Student: The target is a sterol-binding protein from the Terrabacteria group: MATLEECQQAIDGLAQKIQESGDKSGLGERTLSCHVSDLDVTFHGTLRRGELVDVTTQPQPKAQIRFTATSDDLVAMVDGSLDMAKAWLTKRVKVEASMMDILKLKAML

The starting binder is a nanobody: EVQLVESGGGLVQPGRSLTLSCAASGFTFSDYAMGWYRQAPGKQRELVAAIFSGLILYADSVKGRFTISRDNAKNSIYLQMNSLRPEDTALYYCARGSDDGDPDMEVWGQGTQVTVSS

Here is the predicted structure of the unmutated complex.
Amino acid sequence: MATLEECQQAIDGLAQKIQESGDKSGLGERTLSCHVSDLDVTFHGTLRRGELVDVTTQPQPKAQIRFTATSDDLVAMVDGSLDMAKAWLTKRVKVEASMMDILKLKAML
Amino acid sequence: EVQLVESGGGLVQPGRSLTLSCAASGFTFSDYAMGWYRQAPGKQRELVAAIFSGLILYADSVKGRFTISRDNAKNSIYLQMNSLRPEDTALYYCARGSDDGDPDMEVWGQGTQVTVSS
């Protein structure tokens, strides 16, 4: 079980990777959330113009793209020891999104 | 008004095939992602296949057995289901994707039952 601090560091690392990659998703602006199931904490943010901004754990409206993962799996996906596409395929990570966004996300992976 | 009408469900033996159809009306068909979901009793609804503008996605459990296709001239999508298994038993829904990225704004048909059993 990773700590909340480790999860925050993972989210910060993800934000950096997104900024370095630019907007390759074709999604446009989207609200995101990641519910860390074993800590019962939800990270929220907005994907805007290739950046993840407004990251918070404060309550927010239901996000357009919603992830659910354990603390360990979140950290592992960001540090590269767990492949995100495989984690999604094997249902280690739950993804809720519109049909269009699911198609675009799958095309990226 | 948006309407999605599924057809083609039925009772079939394992190993057989079915083709599901979905006729759509009330919107500009080619502008939207379209797909098939299924829900077995006591289970969560799952996306089976989706299609938009040259992109196609399948659930791993059906890849290689199911084929989604789209005919914009007929405002229709189809699901060819080959090598059916008892685990494919479910209520199958046609769905239109949202235009604003909100998964809660997808539109659903009434569903057509597929039952695979001896």

Where do they meet?

Tutor: Around target Met99, numbering each chain sequentially rather than by an antibody scheme. Binder Ala33, Tyr37 and Ala50 surround that methionine, while Glu106 hydrogen-bonds to its backbone. Nearby, binder Asp104 forms salt bridges with target Lys62 and Arg66. All structures and outcomes here are computed predictions, not laboratory measurements.

Student: With that as the template, what about phenylalanine 52 to tyrosine plus glycine 97 to alanine?

Tutor: The mutant scores below the template. In CDR2, Phe52 rests against target Met100, and in CDR3, Gly97 grazes target Met99. The mutant has no reliable placement, and neither mutation can be blamed separately.

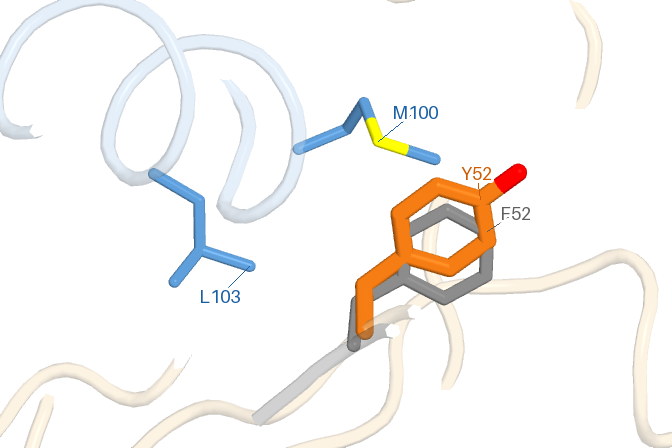
Phenylalanine 52 to tyrosine, with the old side chain gray, the new one orange, and target Met100 and Leu103 blue. The close-ups each come from a single predicted structure, whose polar contacts are dashed; some don't hold up in repeat predictions, and the text doesn't count them.

Student: What does glutamate 106 to leucine do?

Tutor: It is predicted to be very damaging, leaving no dependable pose. Leucine's side chain cannot hydrogen-bond, so losing this CDR3 link to the target's Met99 backbone is a likely cause.

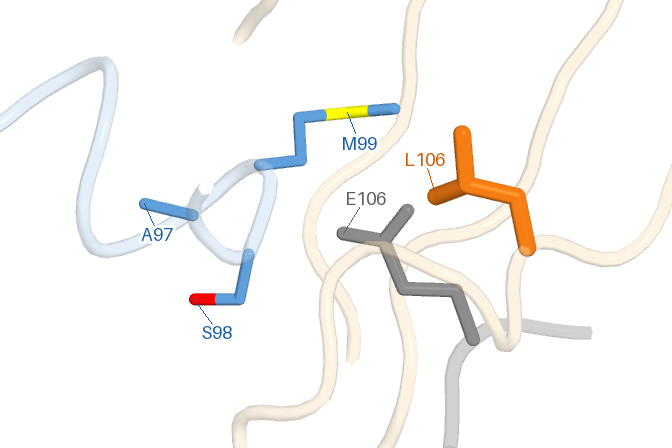
Glutamate 106 to leucine, beside target Ala97, Ser98 and Met99.

Student: And alanine 33 to tyrosine?

Tutor: It underperforms in silico. This small CDR1 residue nestles against target Met99 and Met100. A ring may disturb that packing, though the mutant's own contacts are uncertain.

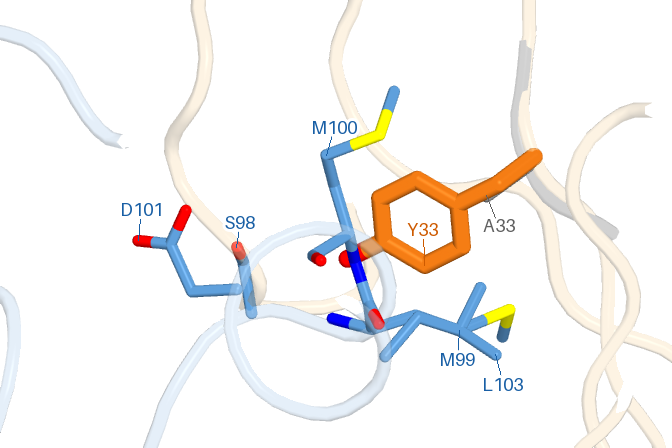
Alanine 33 to tyrosine, laid onto the template's pose near target Met99, Met100 and Leu103.

Student: How about glycine 97 to tyrosine?

Tutor: The predicted effect is strongly negative, with no clear binding arrangement. Even without a side chain, Gly97 brushes target Met99, so there is probably little room for a ring.

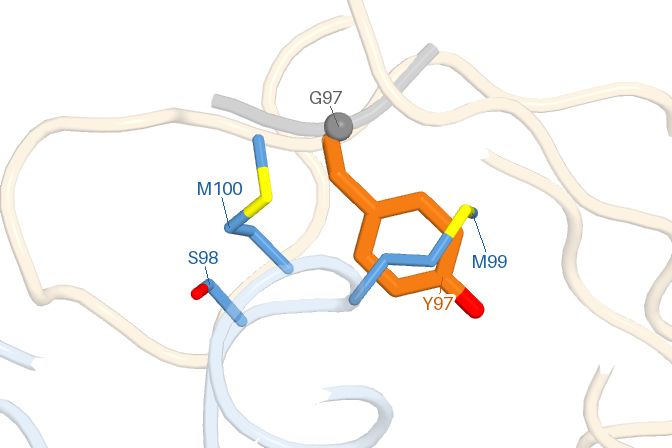
Glycine 97 to tyrosine, overlaid on the template's pose by target Ser98, Met99 and Met100.

Student: What about alanine 33 to phenylalanine?

Tutor: That scores far below the template and cannot be placed reliably. Both rings fare worse than alanine beside target Met99 and Met100, suggesting that size matters more here than added hydrophobic surface.

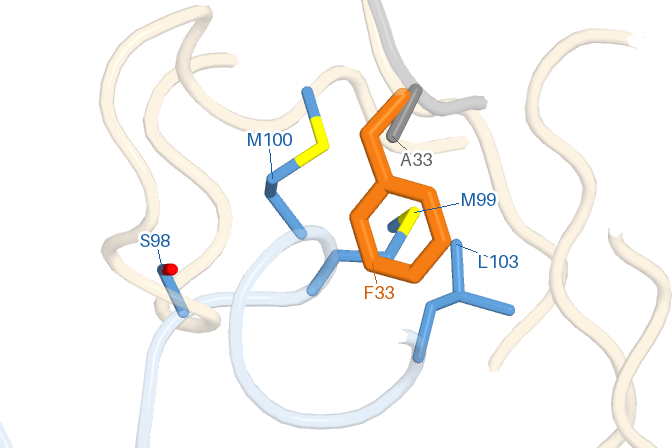
Alanine 33 to phenylalanine, overlaid on the template's pose near target Met99, Met100 and Leu103.

Student: And glycine 101 to tyrosine?

Tutor: This mutant outperforms the template in silico and replaces it. In CDR3, Gly101 only skims target Arg30, Gln64, Ser98 and Asp101, whereas tyrosine packs against target Arg30, Met100 and Asp101, plausibly filling unused space. Binder Leu47 also gains contact with target Ile102, and binder Asp102 a salt bridge with target Arg66.

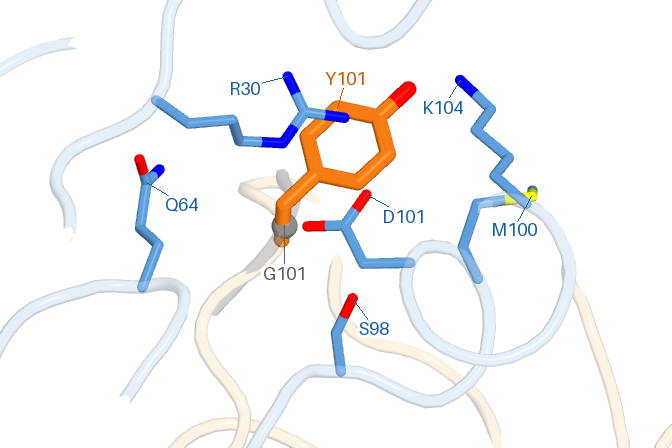
Glycine 101 to tyrosine, among target residues including Arg30, Met100 and Asp101.

Student: What about alanine 95 to phenylalanine with tyrosine 101 to glutamine?

Tutor: Together they score below the template. Phe95 presses on target Met99, which alanine hardly reaches, but Gln101 keeps none of tyrosine's contacts. The pose shifts, bringing binder Leu47, Phe52 and Leu55 against target Met99, Lys104 and Leu103, respectively, while binder Tyr37 leaves Met99 and packing on target Ile102 is lost. Either mutation could be responsible.

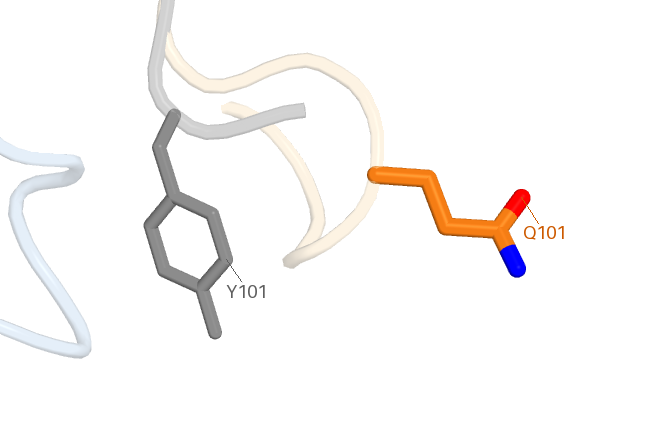
Tyrosine 101 to glutamine, with the old binder laid onto the new pose.

Student: How does glycine 97 to aspartate fare?

Tutor: It underperforms badly in silico, and its placement is unresolved. It puts a negative charge near target Met99, where binder Glu106 already sits, so repulsion is one possibility.

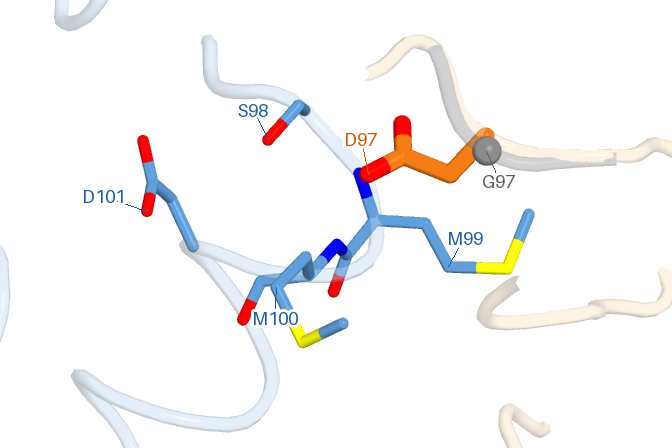
Glycine 97 to aspartate, overlaid on the template's pose near target Ser98, Met99 and Met100.

Student: And glutamate 106 to tyrosine?

Tutor: The predicted effect is strongly negative. Glu106 lies against target Ser98 and bonds to the Met99 backbone. No trustworthy pose emerges with tyrosine, which apparently cannot take over that role in this template.

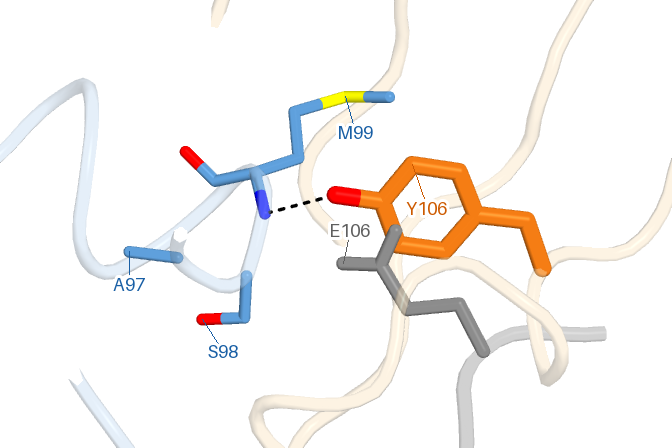
Glutamate 106 to tyrosine, beside target Ala97, Ser98 and Met99.

Student: What about glutamate 106 to isoleucine?

Tutor: It scores far below the template, again without a settled pose. Like leucine, isoleucine offers only hydrocarbon, supporting the idea that the target's Met99 backbone needs a polar partner.

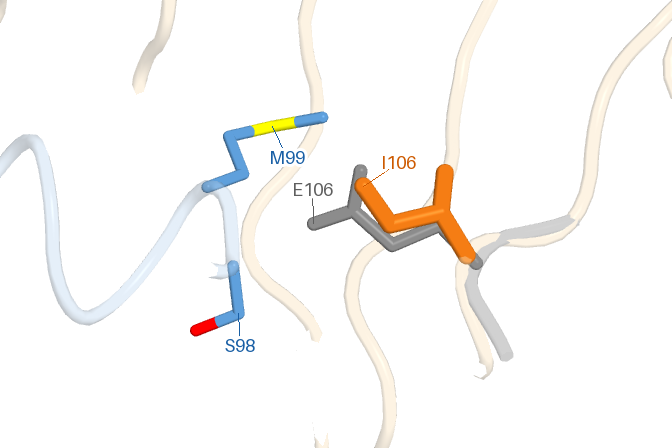
Glutamate 106 to isoleucine, overlaid on the template's pose by target Ser98 and Met99.

Student: What happens with aspartate 100 to histidine?

Tutor: It is predicted to be tolerated, scoring about level, so the template stays. Both residues hydrogen-bond to target Gln64 through their own backbone, which may explain why the side chain matters little.

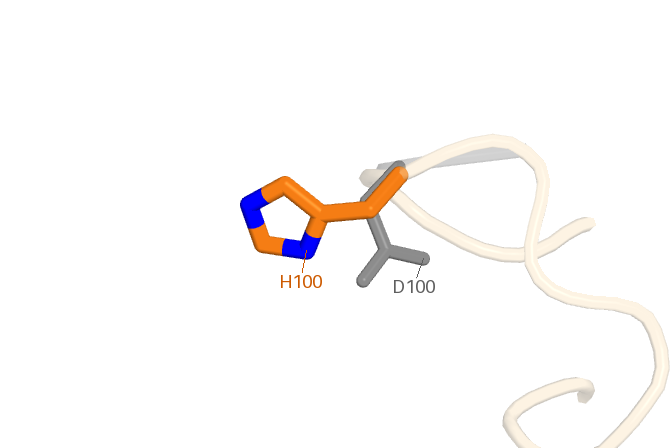
Aspartate 100 to histidine, with no target residue close enough to draw.

Student: And aspartate 102 to tryptophan?

Tutor: That is predicted to be severely damaging, and the complex becomes uncertain. The mutation removes the charge that pairs with target Arg66 and adds considerable bulk to CDR3, and either could hurt.

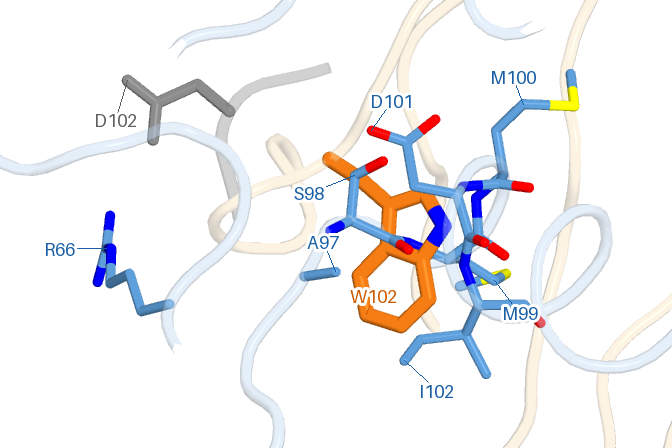
Aspartate 102 to tryptophan, overlaid on the template's pose near target Arg66 and Ala97 through Ile102.

Student: How about tyrosine 101 to tryptophan with proline 103 to phenylalanine?

Tutor: The pair greatly underperforms in silico, with no credible pose. In the template, Tyr101 contacts target Arg30, Met100 and Asp101, while Pro103 meets target Gln64 and Ala97. Larger rings may not fit, or the loop may need proline's rigidity, but the effects cannot be separated.

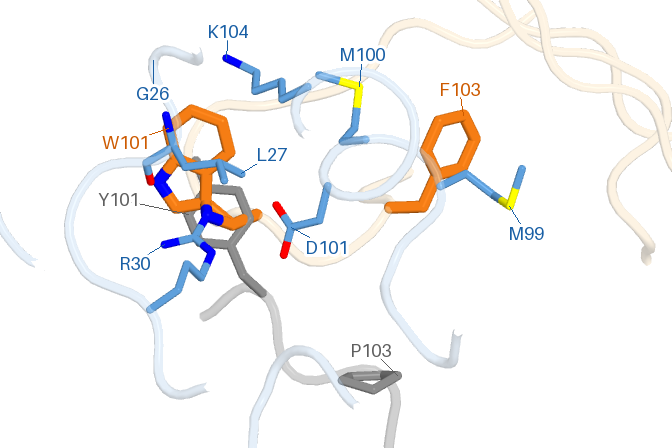
Tyrosine 101 to tryptophan and proline 103 to phenylalanine, with target residues including Arg30, Met100 and Asp101.

Student: What does glycine 54 to lysine do?

Tutor: Its predicted effect is positive, and this mutant becomes the template. Neither residue at this CDR2 position touches the target consistently. Neighboring Leu55 gains packing against target Leu103, perhaps through a loop adjustment, but no direct contact explains the benefit.

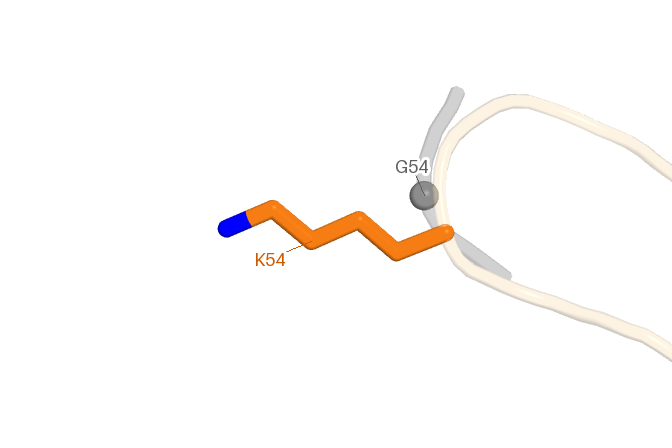
Glycine 54 to lysine, with no target residue near enough to show.

Student: And isoleucine 51 to tryptophan?

Tutor: It scores far below the template and has no reliable placement. Ile51 only grazes target Leu103, so contacts explain little. Tryptophan might disrupt the nanobody's own packing beneath CDR2.

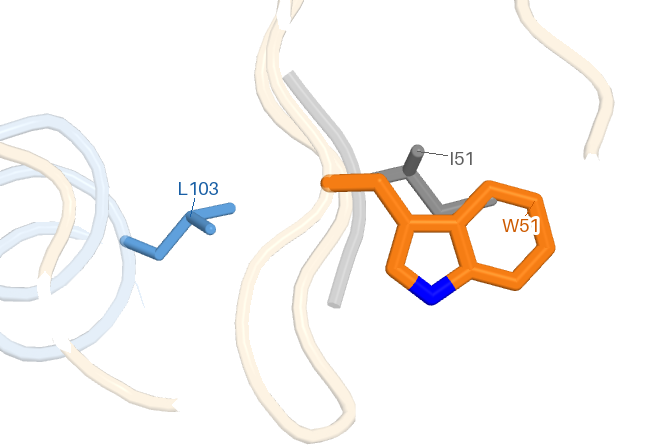
Isoleucine 51 to tryptophan, overlaid on the template's pose beside target Leu103.

Student: What about glycine 97 to aspartate together with glutamate 106 to tyrosine?

Tutor: The combination scores above the template and takes its place. Where glycine hardly makes contact, Asp97 packs against target Ser98 and Met99 and hydrogen-bonds to the backbone of Met99 and Met100. Tyr106 keeps glutamate's bond and packing at target Met99, adding a bond to the target's Ala97 backbone and contact with Ser98. Binder Tyr101 also reaches target Ser98, and Pro103 target Glu96, although Leu57 leaves target Ile102 and Asp102 loses its salt bridge.

Each mutation alone is predicted to be very damaging, albeit before Lys54 is present. A reasonable inference is that this backbone stretch suits a single carboxylate: Asp97 alone crowds two together, Tyr106 alone leaves none, and the pair relocates it.

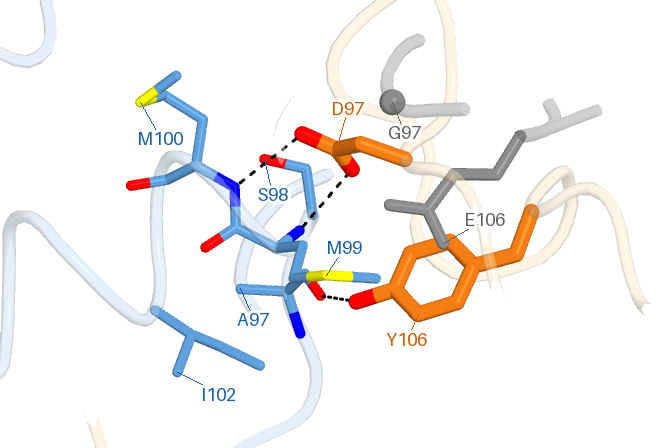
Glycine 97 to aspartate and glutamate 106 to tyrosine, beside target Ala97, Ser98, Met99 and Met100.

Student: How does alanine 33 to tyrosine fare on this template?

Tutor: It underperforms in silico and is not kept. Alanine touches target Met99, while tyrosine also reaches Met100 and Leu103, and binder Asp102 and Pro103 gain contact with target Arg66. However, binder Ala50, Phe52 and Tyr101 lose their packing on target Leu103, Met100 and Ser98, respectively. The ring seems to displace useful contacts as it makes its own.

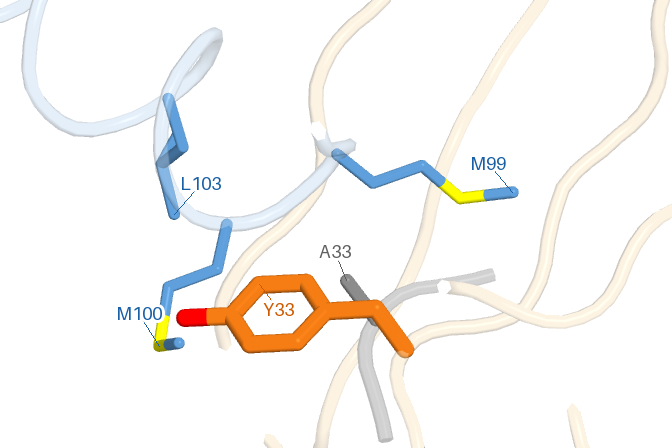
Alanine 33 to tyrosine, with target Met99, Met100 and Leu103.

Student: Which design is best overall?

Tutor: The one carrying Lys54, Asp97, Tyr101 and Tyr106. It scores far above the start, with a moderately confident predicted interface. Its sequence is: EVQLVESGGGLVQPGRSLTLSCAASGFTFSDYAMGWYRQAPGKQRELVAAIFSKLILYADSVKGRFTISRDNAKNSIYLQMNSLRPEDTALYYCARDSDDYDPDMYVWGQGTQVTVSS

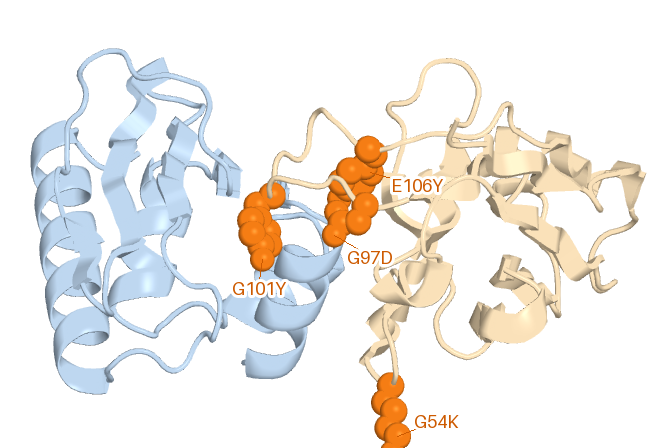
The whole final complex, with the target pale blue, the binder pale orange and the mutated side chains as orange spheres.

Student: So what does this target want from a binder?

Tutor: The predictions favor polar partners for the target backbone from Ala97 to Met100, best supplied here by binder Asp97 and Tyr106 together. Around them, they favor a small Ala33 and hydrophobic Ala50, Phe52 and Leu55 against target Met99, Met100 and Leu103. Binder Tyr101 lays a ring against target Arg30 and Ser98, and compact Pro103 fits against target Gln64, Glu96 and Ala97.

Acidic residues complement the target's positive charges, with binder Asp104 meeting Lys62 and Arg66, and binder Glu46 meeting Lys91, though no mutant tests these two. Binder Lys54 appears to help indirectly.

The predictions disfavor aromatic bulk at binder positions 33, 51 and 102, tyrosine at 97, and having acids at both 97 and 106 or at neither. Those two positions are best designed as a pair.